Designing a minibinder for a thioredoxin-like protein

The target is a thioredoxin-like fold domain-containing protein from Candidatus Hadarchaeia, or possibly one domain of it.

Target sequence: MADVRIEVFVAWPPTSQCKKLIDTVKKVVAEFGERIEVDIYYRGQPYPVEPTAGFIAARKTLFIPAILVDGKVLAEKELPTEETLREVIKNKLGVFT

Starting minibinder: SREEIIDLLDQAINAIQNIIYHLRDIEGDSDEIDEAERIARRIVEELSRGGDIDIIRYRVIELGRRLIRIIRGYPELRRLRRDLERLLREIEN

A model of the two together, with the target as the first chain:
């Protein structure tokens, strides 16, 4: 079971900003190995896994692209920096730097 | 059937929102795109709370036709346009 769950919500087909968010998430998550689950949802398409309750509650009002960490919105419309995403993950995992 | 109409409206509003995202990606922010998004978000809200299907249907068709007019100038969005056109025809029938 993963220690942190990231959900990414993007357009179908993805826009350039959507692709950039996905690439950023994959790059940063690779630093933490299998402790991080990443689930990508495309608007109007079936979910590949059961979303968090937080995503379900927020999805109707979210601006795309969006990213949630453990069911809470981290950013929407504007992309987080790699640095911001890395720090959030480190804090969730309890990793000291 | 009623269930079929609701499903078609849901498909159309998702298609509309995906078009809006692509328009914003191409053109950036504009009052026209922002208004379209506000209308789309209201439609999603009304559909989710079981609002008047006839009113929702009218609003989806109106917004969808507006977007079709806008995206005719963008050949890269042709598939999205054709998909929305098909959905609107099904909704009107």
């Amino acid at each position: 079971m993963a220690d942190v769950r990231i959900e990414v919500f993007v357009a179908w087909p993805p826009t350039s900003q959507c692709k950039k968010l996905i690439d950023t998430v994959k790059k940063v998550v690779a630093e933490f190995g299998e402790r991080i689950e990443v689930d990508i949802y495309y608007r109007g398409q079936p979910y590949p896994v059961e979303p968090t309750a937080g995503f379900i509650a927020a999805r109707k009002t979210l601006f795309i692209p969006a990213i949630l960490v453990d069911g809470k919105v981290l950013a929407e419309k504007e992309l987080p920096t790699e640095e911001t995403l890395r720090e959030v993950i480190k804090n969730k995992l309890g990793v000291f730097t | 059937s009623r269930e079929e109409i609701i499903d078609l409206l849901d498909q159309a509003i998702n298609a509309i929102q995906n078009i809006i995202y692509h328009l914003r990606d191409i053109e950036g922010d504009s009052d026209e795109i922002d208004e379209a998004e506000r209308i789309a978000r209201r439609i999603v809200e009304e559909l989710s709370r079981g609002g008047d299907i006839d009113i929702i249907r009218y609003r989806v068709i109106e917004l969808g036709r507006r977007l079709i007019r806008i995206i005719r100038g963008y050949p890269e969005l042709r598939r999205l346009r054709r998909d929305l056109e098909r959905l609107l025809r099904e909704i009107e029938n």

The target's site is mostly loops. It offers exposed backbone from Ala11 to Gln17, hydrophobic Phe63 and Ile64, and positively charged Arg43, Lys60 and Lys77. All structures and binding outcomes here come from computation, not measurement. Each variant makes swaps in the best binder so far, called the parent.

Problem: Is the Q17L, Y21A variant predicted to bind worse than the starting design?

Solution: No, far better, and it becomes the parent. In binder helix 1, Gln17 and Tyr21 both hydrogen-bond to target Arg43. Leu17 keeps only the packing there, while Ala21 retains target Ile64 but leaves Ala11 and Arg43. Removing the bulky ring may ease the fit, though neither swap is tested alone.

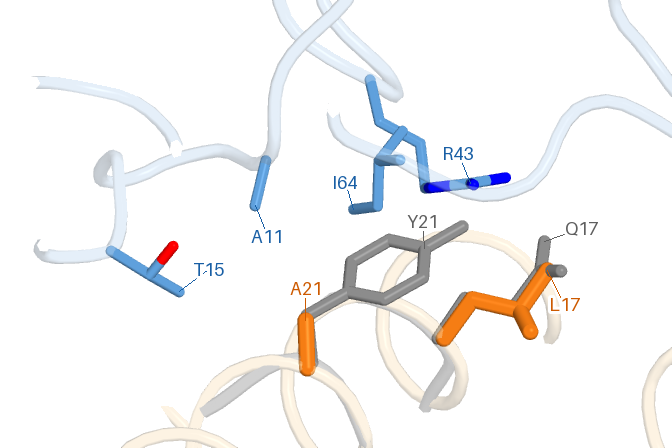
Y21A and Q17L near target Ala11, Thr15, Arg43 and Ile64, with old side chains gray, new ones orange and target residues blue. In every panel, a dashed line is a polar contact in that particular model; the discussion ignores those that don't recur across predictions.

Problem: Assess whether N14D with L17D damages predicted binding.

Solution: It doesn't; binding is stable, and the parent stays. Both aspartates keep the earlier packing and add salt bridges to target Arg43. Losses elsewhere may offset this: binder Arg41 drops its bond to the target's Leu62 backbone, and binder Ser48 leaves target Lys60.

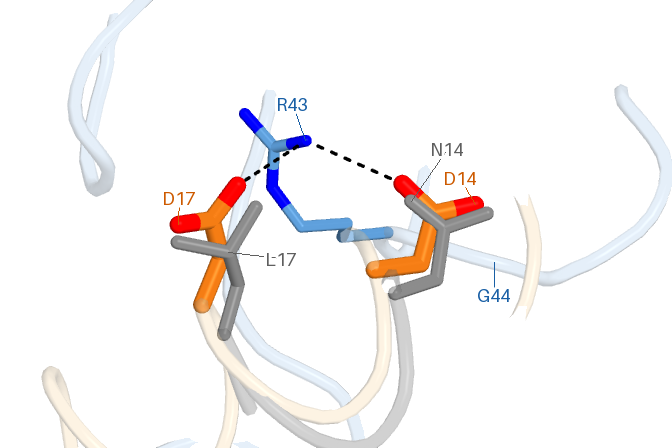
N14D and L17D beside target Arg43 and Gly44.

Problem: True or false: N14Y with R41D strengthens predicted binding.

Solution: False; it gets far weaker, and the parent stays. Binder Asn14 normally rests against target Arg43 and Gly44, while binder Arg41, in helix 2, bonds to the target's Thr61 and Leu62 backbone. The variant cannot be placed reliably. Tyrosine may crowd the site, or aspartate may fail to replace a long hydrogen-bond donor.

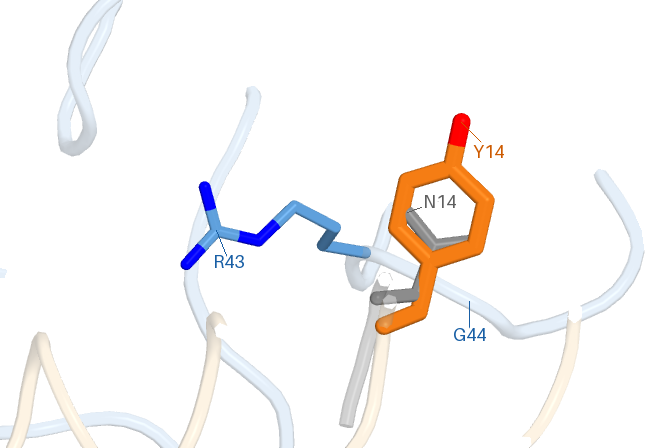
N14Y beside target Arg43 and Gly44.

Problem: Is the N14H, L17Q, N18K, D25E variant predicted to bind worse than the parent?

Solution: Yes, far worse, so it is dropped. The parent's Asn18 hydrogen-bonds to the backbone of target Trp12 and Arg43, and its Asp25 to target Ser16. Longer side chains may spoil these close fits, but with four swaps and no dependable pose, the cause is uncertain.

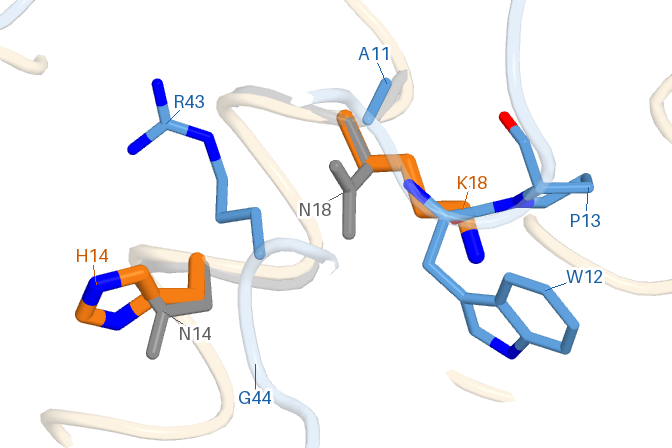
N18K and N14H laid onto the parent's pose, near target Trp12, Arg43 and Gly44.

Problem: Assess whether combining E4R, N14D, L17E and S48D damages predicted binding.

Solution: It doesn't; binding improves, making this the parent. Binder Asp14 adds a salt bridge to target Arg43, and binder Asp48 replaces serine's simple contact with a salt bridge to target Lys60. Binder Glu17 lies against target Arg43 as leucine did, and position 4 has no lasting contact. Charge pairing plausibly helps, though no swap is isolated.

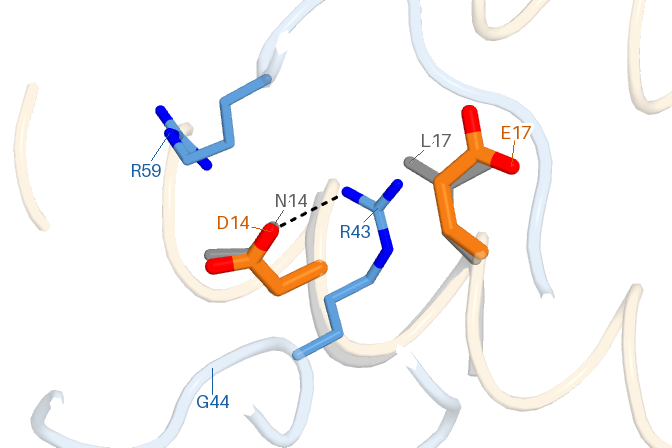
N14D and L17E with target Arg43, Gly44 and Arg59.

Problem: True or false: E17D, E35D, R41K and L47I together strengthen predicted binding.

Solution: False; it is essentially unchanged, and the parent stays. Binder Asp17 gains a salt bridge to target Arg43. Binder Lys41 keeps arginine's backbone bonds but brings its positive charge near that same target residue. Positions 35 and 47 remain off the interface.

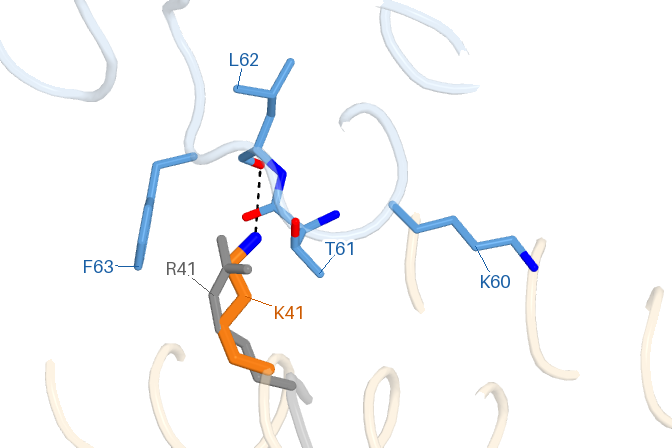
R41K with target Lys60, Thr61, Leu62 and Phe63.

Problem: Is the E17Q, R41S variant predicted to bind worse than the parent?

Solution: Yes, far worse, and it is discarded. The binder sits differently: its residue 17 moves from target Arg43 to Ala11, Trp12 and Pro13, and its residue 41 leaves target Thr61, Leu62 and Phe63 for Pro13. Serine may be too short to anchor helix 2, though the lost negative charge could also matter.

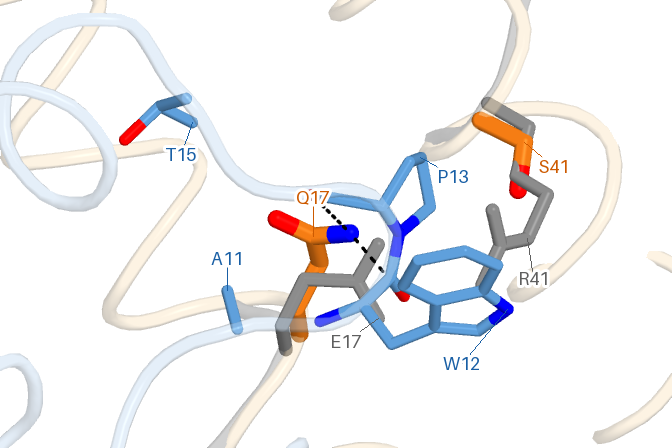
R41S and E17Q near target Ala11, Trp12, Pro13 and Thr15, with the old binder laid onto the new pose.

Problem: Assess whether combining D14Q, E17F, D25L and R41W damages predicted binding.

Solution: It does; binding suffers greatly, and the parent stays. No trustworthy pose emerges. The swaps remove the groups that pair with target Arg43 and hydrogen-bond to target Ser16, Thr61 and Leu62. Largely hydrophobic replacements probably suit these polar partners poorly.

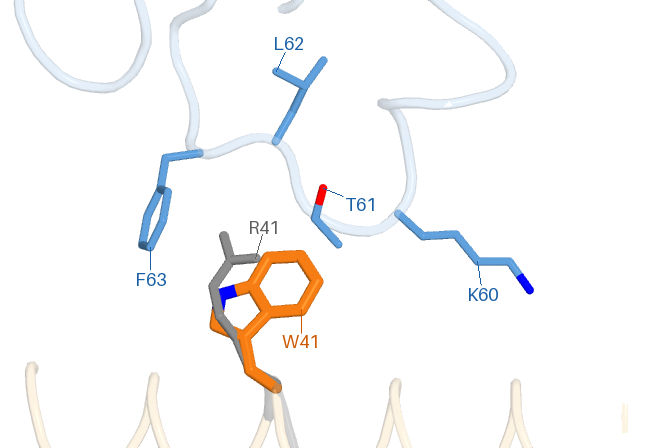
R41W laid onto the parent's pose, near target Lys60 through Phe63.

Problem: True or false: A21T with R24A strengthens predicted binding.

Solution: False; it gets weaker, so the parent stays. Binder Ala21 only grazes target Ala11 and Thr15, whereas threonine presses against target Ala11 and Ile64. Binder Ala24 loses arginine's contact with target Lys77, along with the like-charge pairing, and binder Asp25 loses its bond to the target's Ser16 backbone. Added bulk may nudge the helix, or the arginine's packing may be missed.

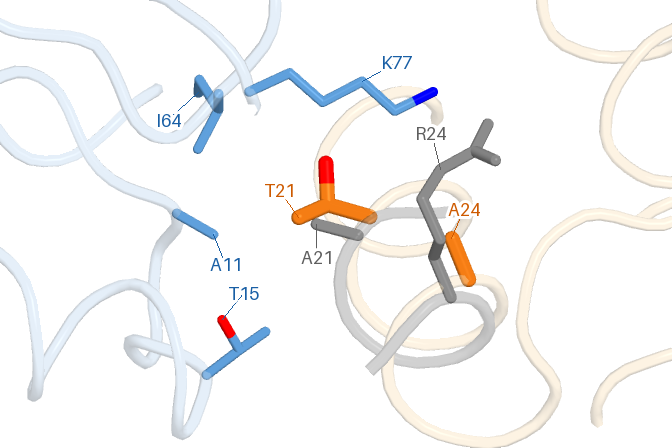
A21T and R24A with target Ala11, Thr15, Ile64 and Lys77.

Problem: Is the D29E, D34R variant predicted to bind worse than the parent?

Solution: No, better, and it becomes the parent. In a binder loop, Asp29 has no lasting target contact, but Glu29 forms a salt bridge with target Lys77, probably through its extra reach. Binder Arg24 and Asp25 gain bonds to the backbone of target Ile64 and Gln17, respectively. Position 34 stays off the interface, though it could contribute indirectly.

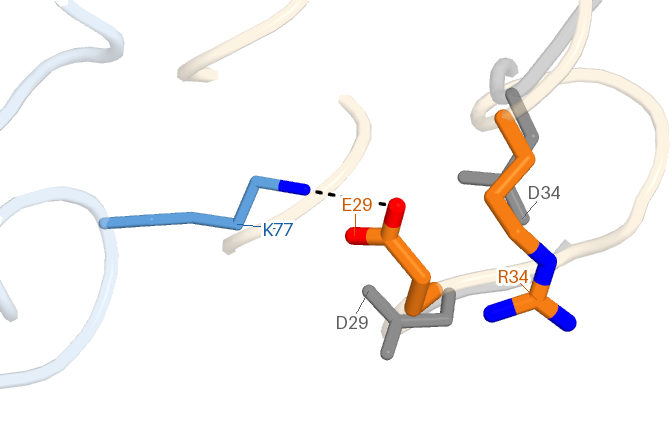
D29E and D34R with target Lys77.

Problem: Assess whether R41K with E46M damages predicted binding.

Solution: It doesn't; binding is stable, and the parent stays. Binder Lys41 keeps arginine's contacts with target Thr61 and Phe63 and adds a bond to the Leu62 backbone. Target Lys60 trades its salt bridge with binder Asp48 for one with Asp10. Position 46 never steadily engages the target.

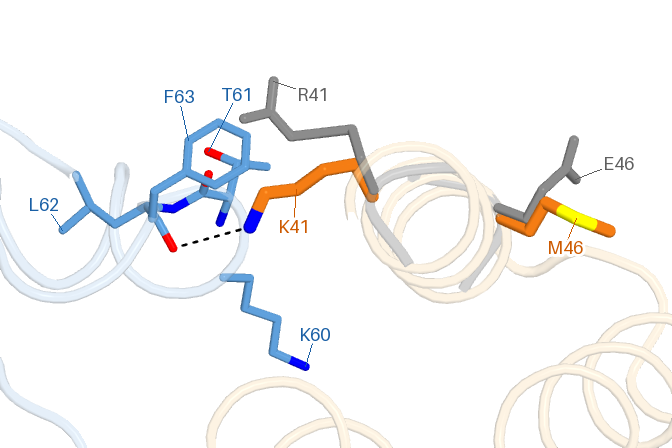
R41K and E46M with target Lys60 through Phe63.

Problem: True or false: L9M with R41K strengthens predicted binding.

Solution: False; it is essentially unchanged, and neither swap is kept. Binder Lys41 still lies against target Thr61 and Phe63, with its backbone bond shifted to Leu62 and its charge near target Arg43. Binder position 9 is outside the interface.

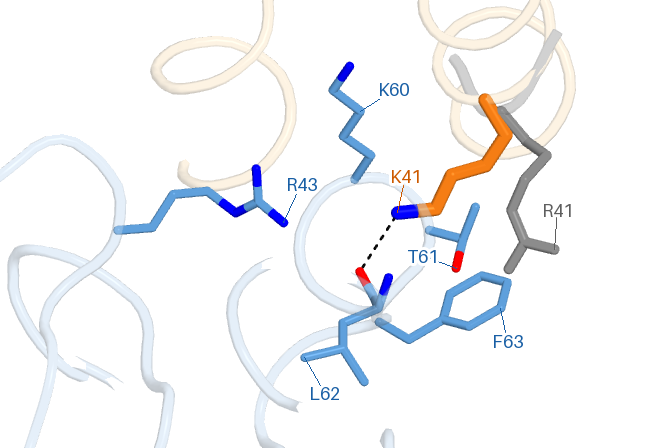
R41K with target Arg43 and Lys60 through Phe63.

Problem: Is the R41K, I61L variant predicted to bind worse than the parent?

Solution: No, they're comparable, and the parent stays. Binder Lys41 keeps target Phe63 but loses Thr61, while the binder's own position 61, in helix 3, makes no lasting contact. The contacts don't explain why the loss costs so little.

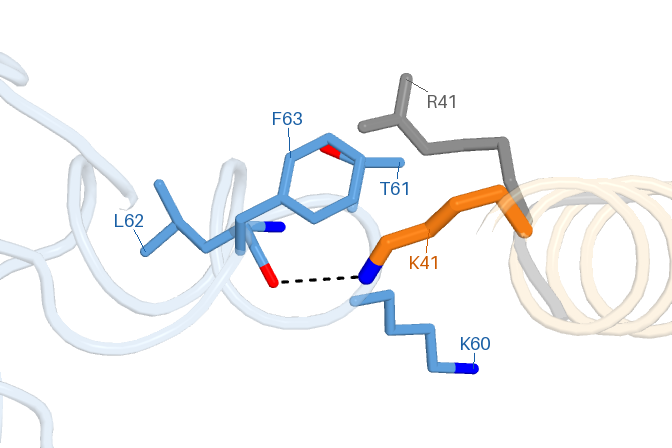
R41K near target Thr61, Leu62 and Phe63.

Problem: Assess whether R41K with L47I damages predicted binding.

Solution: It doesn't; binding holds steady, and the parent is retained. The backbone bond from binder position 41 moves from target Thr61 to Leu62, and position 47 remains uninvolved. Binder Arg24 loses its bond to target Ile64, and binder Glu37 its salt bridge to target Lys77, suggesting that neither link is essential.

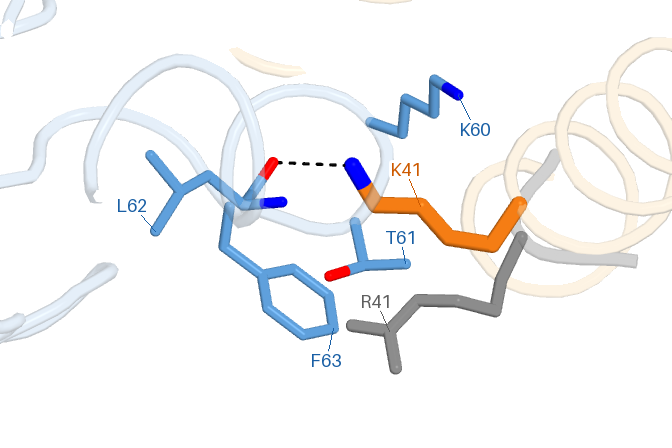
R41K beside target Lys60 through Phe63.

Problem: True or false: N18W with E29W strengthens predicted binding.

Solution: False; it gets far weaker, and the parent stays. The variant has no convincing placement. Tryptophan is probably too large where binder Asn18 nestles among target Ala11, Trp12 and Arg43, and it cannot replace binder Glu29's salt bridge to target Lys77.

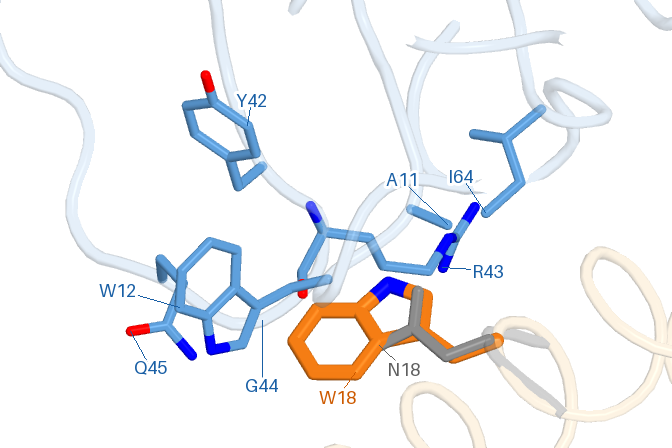
N18W laid onto the parent's pose, near target Ala11, Trp12, Arg43 and Ile64.

Problem: Is the D25W, V44W variant predicted to bind worse than the parent?

Solution: Yes, far worse, and it is dropped. The parent's Asp25 bonds to the backbone of target Ser16 and Gln17, and its Val44 touches target Lys60. The variant's pose is uncertain, but lost hydrogen bonds and crowding are both plausible causes.

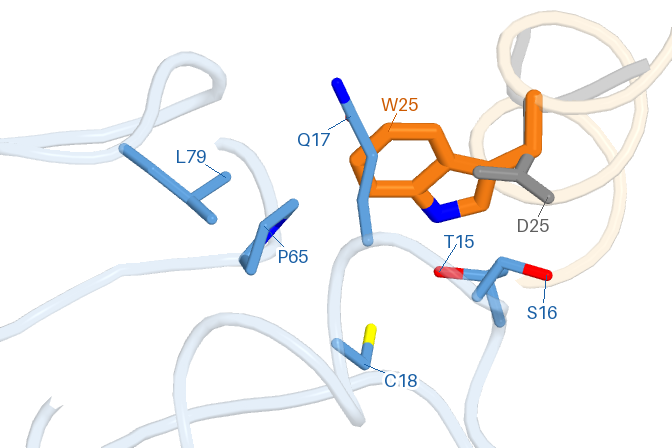
D25W laid onto the parent's pose, near target Thr15, Ser16, Gln17 and Pro65.

The best design overall carries E4R, N14D, Q17E, Y21A, D29E, D34R and S48D, and is predicted to bind far better than the start.

Final sequence: SRERIIDLLDQAIDAIENIIAHLRDIEGESDEIREAERIARRIVEELDRGGDIDIIRYRVIELGRRLIRIIRGYPELRRLRRDLERLLREIEN

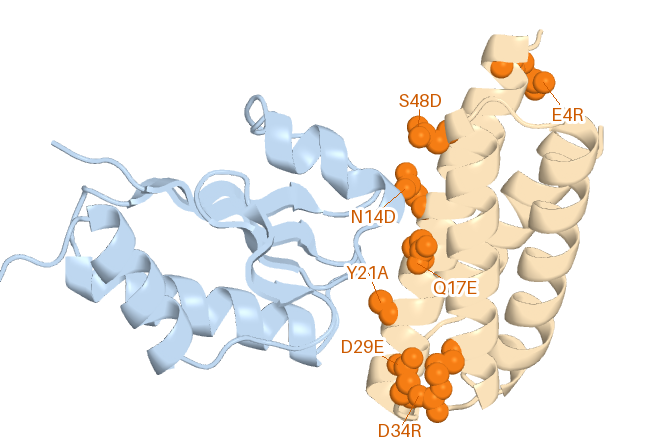
The final complex, with the target pale blue, the binder pale orange and side chains that differ from the start as orange spheres.

The predictions favor acidic side chains facing the target's positive charges: binder Asp14 at target Arg43, binder Asp48 at target Lys60, and binder Glu29 and Glu37 at target Lys77. Variants with a further salt bridge from binder position 17 show no net gain. Along helix 1, the favored designs hold the target's backbone through polar Asn18, His22 and Asp25, and keep a small Ala21 alongside Arg24. On helix 2, they keep Val44 against target Lys60 and a long, positive side chain at 41, either arginine or lysine, against target Phe63.

The predictions disfavor variants with larger residues at binder positions 18, 21 or 25, aromatic rings at 14, tryptophan at 29 or 44, or aspartate, serine or tryptophan at 41. Those swaps all come in combinations, so each individual warning is an inference.